# Side-chain swaps in a nanobody against a Clp protease subunit

The nanobody covers a surface of helices and adjoining loops on the ATP-dependent Clp protease proteolytic subunit from Sphingomonadales, where charged side chains lie among stretches of exposed backbone. All structures are computed rather than measured, as is every verdict on whether a swap strengthens binding, weakens it or leaves it unchanged.

Target: MQFFKLAAVALFFMMQFNVERAVSQEVDGVGDQEEVSRDEVDEGEDYGVIFLFGSINDKSINFLMQTINNMQKRDVDRIWLVINSGGGTVESALSFYNMVQSFDVKLDTYNVGQASSAAAMMFLSGERRVMAPNSYFMIHDITTNAGTVDEYGLKNKLELMNSLQNAYTRIYSKETGITLERVRKLMRDVTYLDEKSCMEMNFCTEVSYAELPKESFYASVSEDGATYVFPVR

Starting nanobody: QVQLVESGGGLVQPRGSLRLSCAASGFLSDYLYVSWYRQAPGKEREMVSTITSYGGPTNYSDSVKGRFTISRDNAKNTVYLHMNSLKPEDTAVYYCNAYKPRDDPWGQGTQVTVSS

Structure prediction before any mutation:
Amino acid sequence: MQFFKLAAVALFFMMQFNVERAVSQEVDGVGDQEEVSRDEVDEGEDYGVIFLFGSINDKSINFLMQTINNMQKRDVDRIWLVINSGGGTVESALSFYNMVQSFDVKLDTYNVGQASSAAAMMFLSGERRVMAPNSYFMIHDITTNAGTVDEYGLKNKLELMNSLQNAYTRIYSKETGITLERVRKLMRDVTYLDEKSCMEMNFCTEVSYAELPKESFYASVSEDGATYVFPVR
Amino acid sequence: QVQLVESGGGLVQPRGSLRLSCAASGFLSDYLYVSWYRQAPGKEREMVSTITSYGGPTNYSDSVKGRFTISRDNAKNTVYLHMNSLKPEDTAVYYCNAYKPRDDPWGQGTQVTVSS
């Protein structure tokens, strides 16, 4: 019987670099003698799992990118990015979407609760975009806090918002095949998608309870940091 | 990567009809969607229509909505563009494209010319 042990402080320091054997254990590989691992992929498909729960901002994205890099150094072939998020900073999510092409690891996204706003961009970064039953997906127009600005500051802020809105619209259109005009309307109307409409509109590639590996590298990432859990036994 | 080959272009009179075909060397069902684009001389390539593999709706640009119909035949790995009520403004090279993350092959294009 394998289980994960959590040592948040130790894992944080070891993620700085040269993480050797962070968690002791005598992983014996005393698994079942299941002769047939039906639906098992070949040995080249080693998934890592990253939970991204909560707000998206530069801190959470920075920890996420560091976590992905650390998993790649351990020959992780594919990563499940498990999402439950109401969104956050639009620029941070956009940067992650753009960086996905630089990864040498395939990324699959799994919405287990909500993927709303900036988190919808994170969800669309996956090659497989899996929506768990009873979860939802939401897109809407970019919002911002104008703060204290003069007239030219307001005009410049509006241009920035238009640029970000256009970038999101183009990405949503590219990832779904929906026209730019229709995407703009979906965002303006604040559109919620359940699993049926997510499939119908091509925002997700499948609806299922994804099979996450029970014995693999796991991490939880938030704006407060990253916590690794290595498999035990 | 699949190869895409367009055919069915040609010269047609205004208000005429054409059917374009996009044949694929592999399974188009592996892609999220297939699109028709067009590029008129001196203009940027623009999307005309899309059709998805997962039961999503077909999509059309405003300039062709109501006149063009996109369809697919999965058994033949072929996507069609049925063009009706053609106008001189529809004169362009028409390109087929299929999309999924990190894999978006293009065809070489087929010329459609609508005489003025």

Residues are numbered sequentially along each chain, not by an antibody scheme. Every swap is in the binder, and each variant is made from and compared with the working design, the best one so far.

## T52N

Binder T52, in CDR2, rests against target N202. With asparagine here, predicted affinity is about the same, and the working design keeps threonine. The new side chain hydrogen-bonds to the backbone of target E200, apparently trading one contact for another of similar worth.

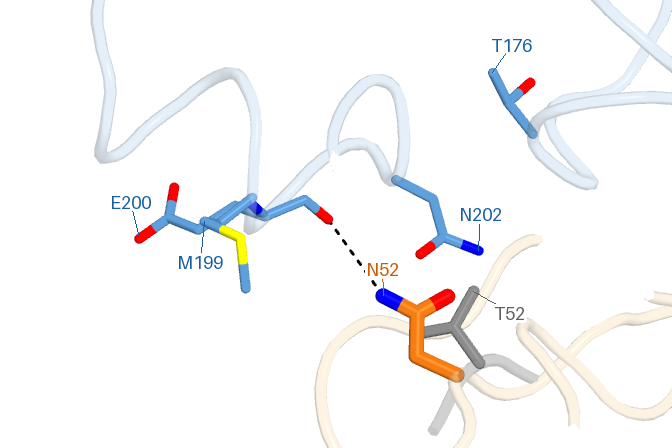
T52N near target T176, M199, E200 and N202, with the old side chain gray, the new one orange and target residues blue. Only one of the repeated predictions is pictured each time, with dashes for its possible hydrogen bonds; the text counts only contacts that most of the models share.

## N59W

Tryptophan replaces binder N59, a CDR2 residue that hydrogen-bonds to target R182. The variant is predicted to bind more weakly and is set aside. It cannot be placed reliably on the target, so the cost of exchanging a small polar partner for a bulky ring is only a plausible explanation.

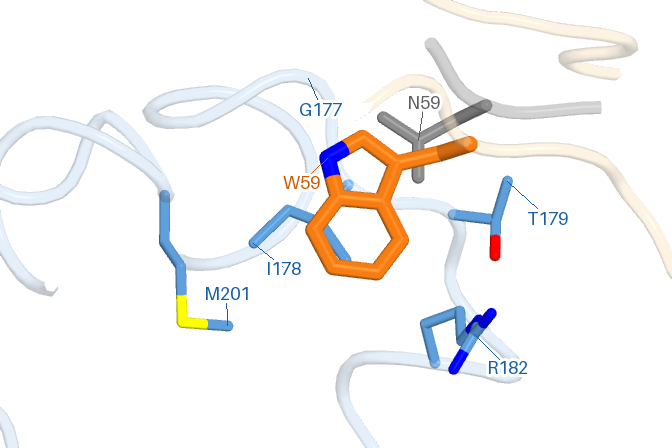
N59W with target G177, I178, T179, R182 and M201.

## P57T

Binder P57, which lies against target E200 from CDR2, becomes threonine. Predicted affinity is higher, and the swap enters the working design. Threonine only grazes E200, but binder Y54 now meets that residue, and binder D104 forms a salt bridge with target K174. The benefit may be indirect, with the loss of the rigid proline letting the binder settle differently.

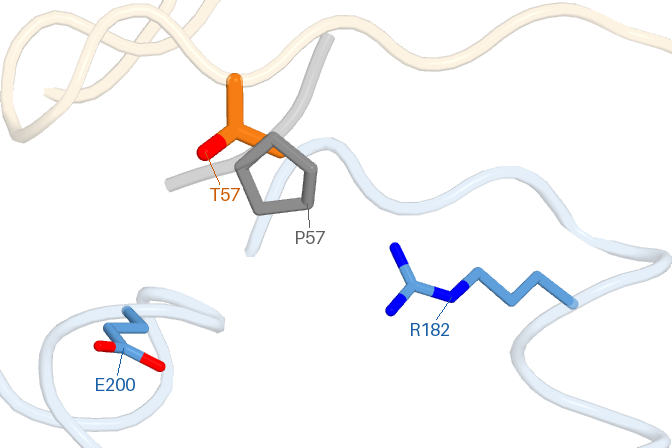
P57T beside target R182 and E200.

## Y54K

The ring of binder Y54, in CDR2, lies across target M199 and E200. Lysine in its place lowers predicted affinity, so tyrosine stays. The lysine hydrogen-bonds to the backbone of target T205, but the ring's packing is gone, as is the bridge from binder D104 to target K174. In this setting the new bond probably does not repay those losses.

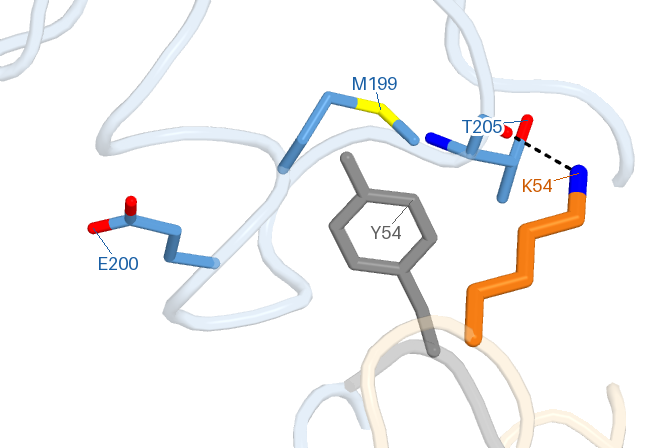
Y54K with target M199, E200 and T205.

## Y33R

Binder Y33, in CDR1, hydrogen-bonds to the backbone of target K174 and nestles against K174, T176 and G177. The arginine variant is predicted to bind far more weakly and is dropped. No dependable pose emerges, though losing a well-seated ring and bringing positive charge near K174 could both contribute.

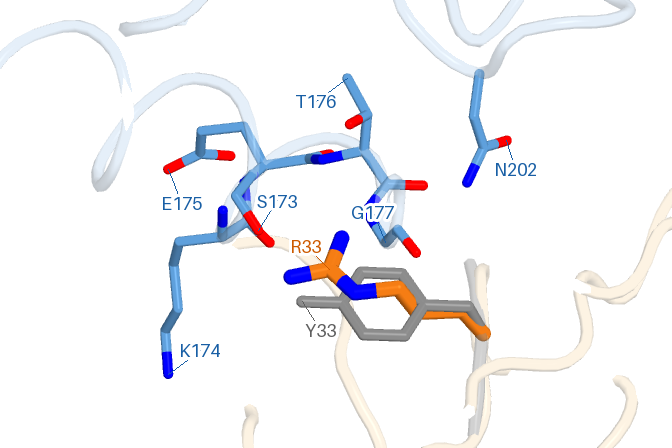
Y33R, laid onto the working design's pose, with target S173 through G177 and N202.

## Y99D

Aspartate replaces binder Y99, a CDR3 residue that leans on target K174 and E175 and hydrogen-bonds to the latter. Predicted affinity is much lower, and tyrosine is retained. The bound arrangement is uncertain, but a short acid would likely forfeit the ring's packing and be repelled by E175.

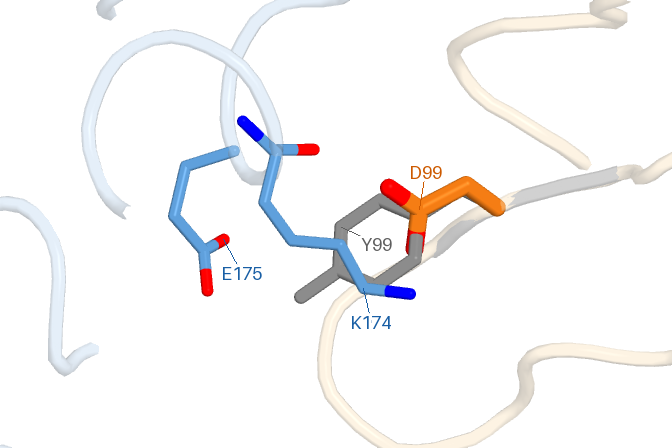
Y99D, laid onto the working design's pose, with target K174 and E175.

## Y99S

The same tyrosine, packed against target K174 and E175 and bonded to E175, now becomes serine. This variant is predicted to bind more weakly and is not kept. Serine hydrogen-bonds to K174 but preserves none of the packing. The loss is milder than with aspartate, which suggests that removing the ring has one cost and adding negative charge another.

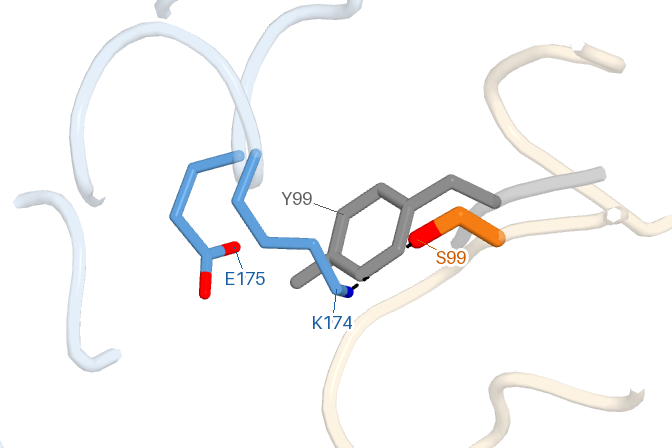
Y99S beside target K174 and E175.

## R102G

In the working design, binder R102 of CDR3 lies along target E127. Swapping it for glycine lowers predicted affinity sharply, and arginine stays. Without a trustworthy pose the cause is open, although glycine both removes the side chain and may loosen the loop.

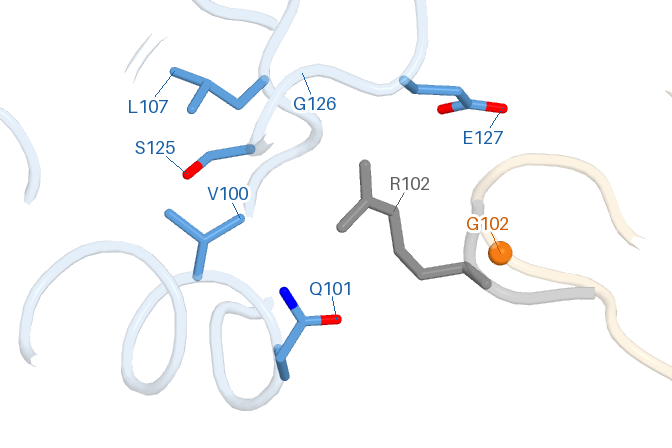
R102G, laid onto the working design's pose, with target V100, Q101, L107 and S125 through E127.

## G55L and P101K

Leucine replaces binder G55 in CDR2, which has no lasting target contact, and lysine replaces binder P101 in CDR3, which touches target E127. The variant is predicted to bind more tightly, and both swaps are carried forward.

L55 covers target M199 and E200. K101 runs along target S125, G126 and E127, hydrogen-bonds to the L124 backbone and forms a salt bridge with E175, although it also approaches the like-charged target R129. Binder T57 gains a hydrogen bond to the target E200 backbone, while binder Y54 loses touch with E200. Either new side chain could explain the gain, and their shares cannot be separated.

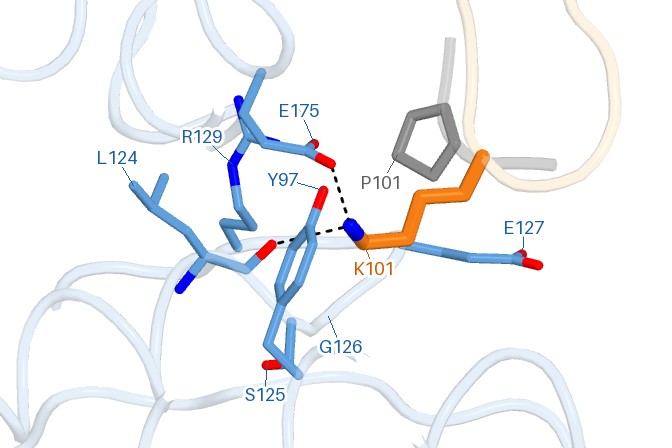
P101K among target Y97, L124 through E127, R129 and E175.

## Y33W

Tryptophan replaces binder Y33, which bonds to the target K174 backbone and sits against K174, T176 and G177. Predicted affinity is lower, so the working design is unchanged. Tryptophan makes the same contacts, and binder D62 is no longer close to the like-charged target E181. The contacts therefore do not explain the loss, though the larger ring may fit less comfortably.

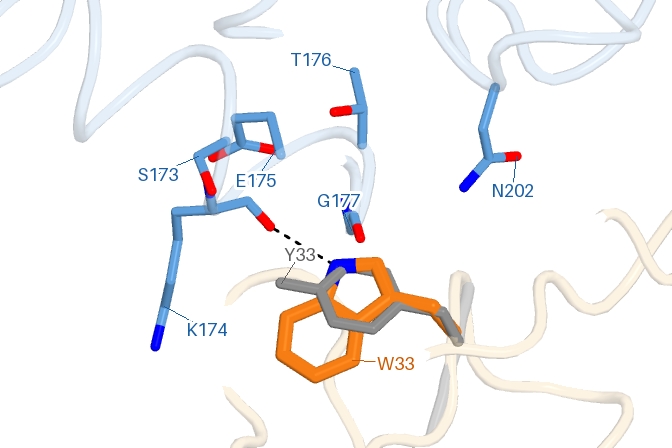
Y33W with target S173 through G177 and N202.

## T57S

Binder T57, now hydrogen-bonded to the backbone of target E200, is trimmed to serine. Predicted binding is essentially unchanged, and threonine remains. Serine only brushes E200, which suggests that this hydrogen bond adds little.

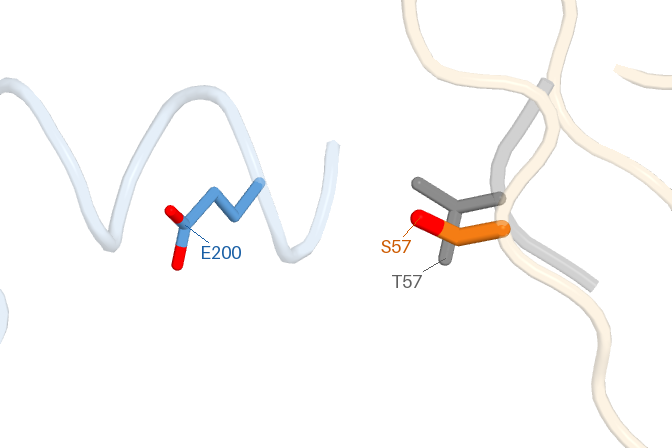
T57S beside target E200.

## Y54K alongside L55 and K101

Binder Y54, which now touches only target M199, is again swapped for lysine. Predicted affinity is higher, and K54 joins the working design. As before, the lysine hydrogen-bonds to the backbone of target T205. The difference probably lies in what is given up: binder L55 now covers M199 and E200, making the ring largely redundant, and no salt bridge is lost.

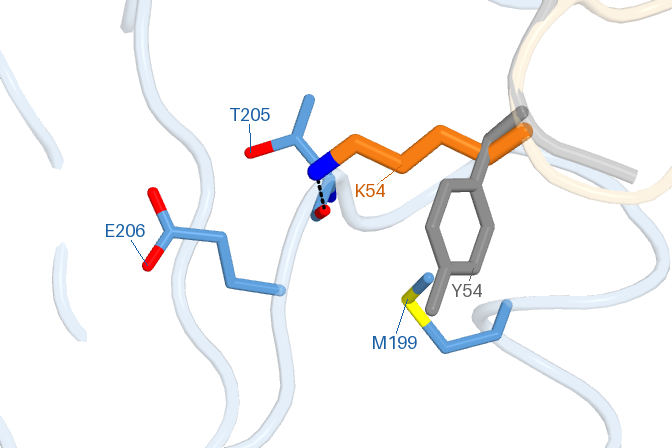
Y54K with target M199, T205 and E206.

## L55I

Isoleucine replaces binder L55, which rests on target M199 and E200. The two designs have similar predicted affinity, and leucine is kept. Isoleucine reaches only E200. Meanwhile binder R102 exchanges its hydrogen bonds to the backbone of target V100 and F103 for salt bridges with target D104 and E127, so gains and losses may balance.

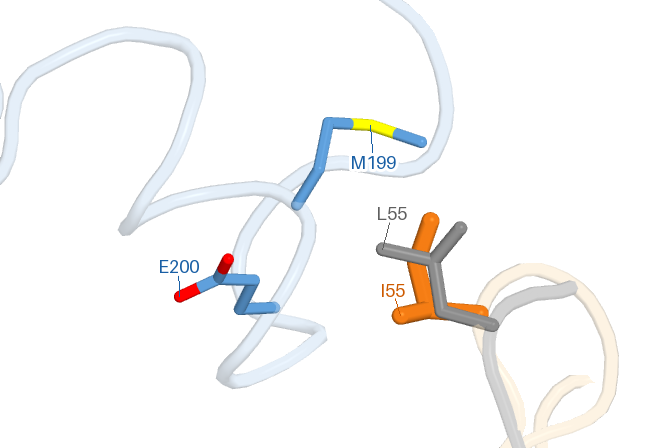
L55I beside target M199 and E200.

## K54Y and Y99F

Binder K54, bonded to the target T205 backbone, reverts to tyrosine. Binder Y99, which lies on target K174 and E175 and bonds to E175, becomes phenylalanine. The pair is predicted to bind more weakly, and neither swap is adopted.

Y54 touches target M199, and F99 keeps the packing without the hydrogen bond. Binder L55 leaves M199 and binder R102 loses its bonds to the target backbone, while binder L32 and D62 gain contact with target T205 and E181, respectively. Undoing Y54K could alone account for the decline, so the value of the Y99 hydroxyl is unresolved.

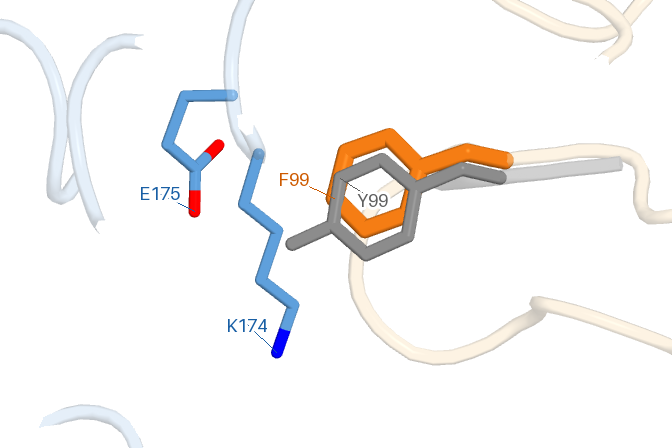
Y99F beside target K174 and E175.

## Y99H

Histidine takes the place of binder Y99, whose ring spans target K174 and E175 and bonds to E175. Lower predicted affinity leaves tyrosine in the working design. Histidine keeps the hydrogen bond but packs only against K174, and binder M47 parts from target T179.

New contacts join binder L32 to target T205, binder K101 to the target S125 backbone and binder R102 to target D104. These apparently fail to make up for the reduced packing.

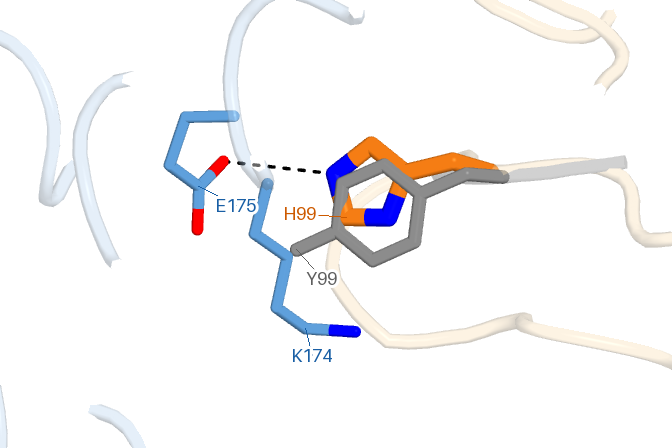
Y99H beside target K174 and E175.

## T57Y and Y99R

Tyrosine replaces binder T57, which bonds to the target E200 backbone, and arginine replaces binder Y99, the partner of target K174 and E175. The variant is predicted to bind far more weakly and is discarded.

Y57 lies against E200. R99 forms a salt bridge with E175 but also presses its positive charge close to K174. Among other shifts, binder L55 loses target E200, and binder R102 loses its bond to target V100. Repulsion at position 99 and crowding in CDR2 are both plausible, and neither swap can be singled out.

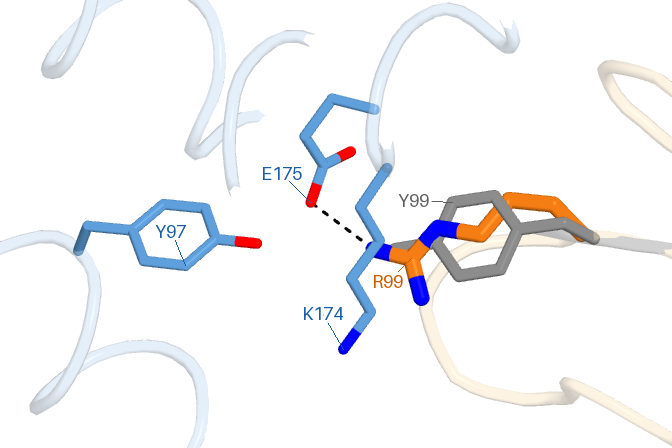
Y99R with target Y97, K174 and E175.

## K54Y and R102G

Binder K54, bonded to the target T205 backbone, becomes tyrosine, and binder R102, bonded to the backbone of target V100 and F103, becomes glycine. Predicted affinity is lower, and the working design stands. Y54 rests on target M199, while G102 has no persistent partner. Binder M47 gains contact with target G177 and binder D104 pairs with target K174, seemingly too little to offset the lost backbone bonds. Earlier variants disfavor each swap separately, so both may contribute.

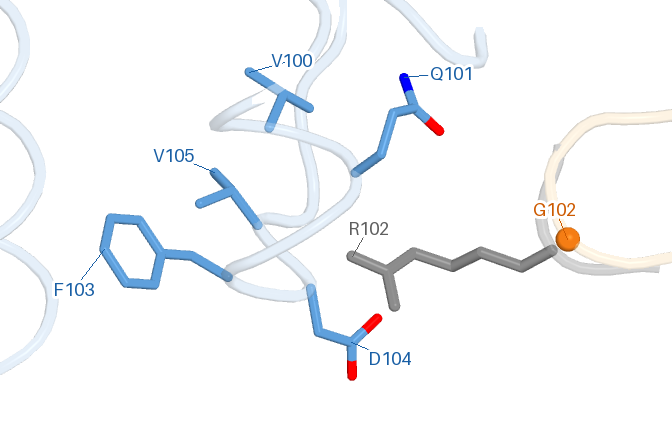
R102G with target V100, Q101, F103, D104 and V105.

## Y54K, G55L, P57T and P101K together

The best design carries these four swaps and is predicted to bind far more tightly than the starting nanobody, with a confidently modelled interface.

Final nanobody: QVQLVESGGGLVQPRGSLRLSCAASGFLSDYLYVSWYRQAPGKEREMVSTITSKLGTTNYSDSVKGRFTISRDNAKNTVYLHMNSLKPEDTAVYYCNAYKKRDDPWGQGTQVTVSS

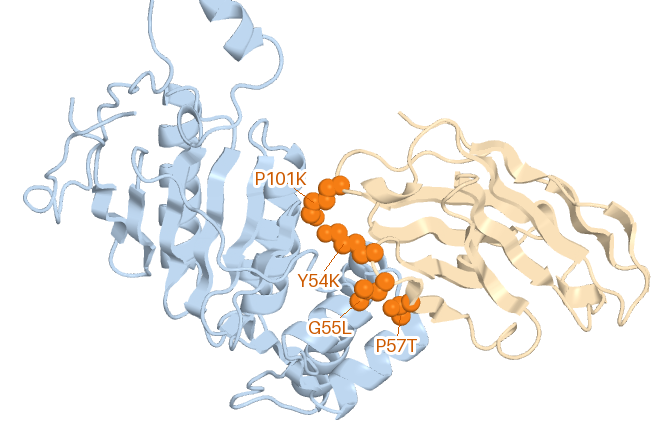
The whole final complex, with the target pale blue, the binder pale orange and the side chains that differ from the start as orange spheres.

The predictions favor tyrosines at binder positions 33 and 99, which lie against target K174 through G177 and combine ring packing with a hydrogen bond. They also favor keeping binder R102, which reaches the backbone of target V100 and F103, and the small polar N59 opposite target R182.

Around these, the preferred binder has an aliphatic side chain at 55, over target M199 and E200, together with a lysine at 101 that reaches target L124 and E175. Lysine at 54, bonded to the target T205 backbone, is favored only once that pair is present. Small polar residues suit the other tested CDR2 sites: threonine or serine at 57, and threonine or asparagine at 52.

The predictions argue against tryptophan at 33 or 59, glycine at 102, smaller side chains at 99, and charged replacements for either tyrosine. Although target K174 and E175 are charged, they sit side by side with opposite signs, and the modelled preference at binder position 99 is a neutral ring that covers both.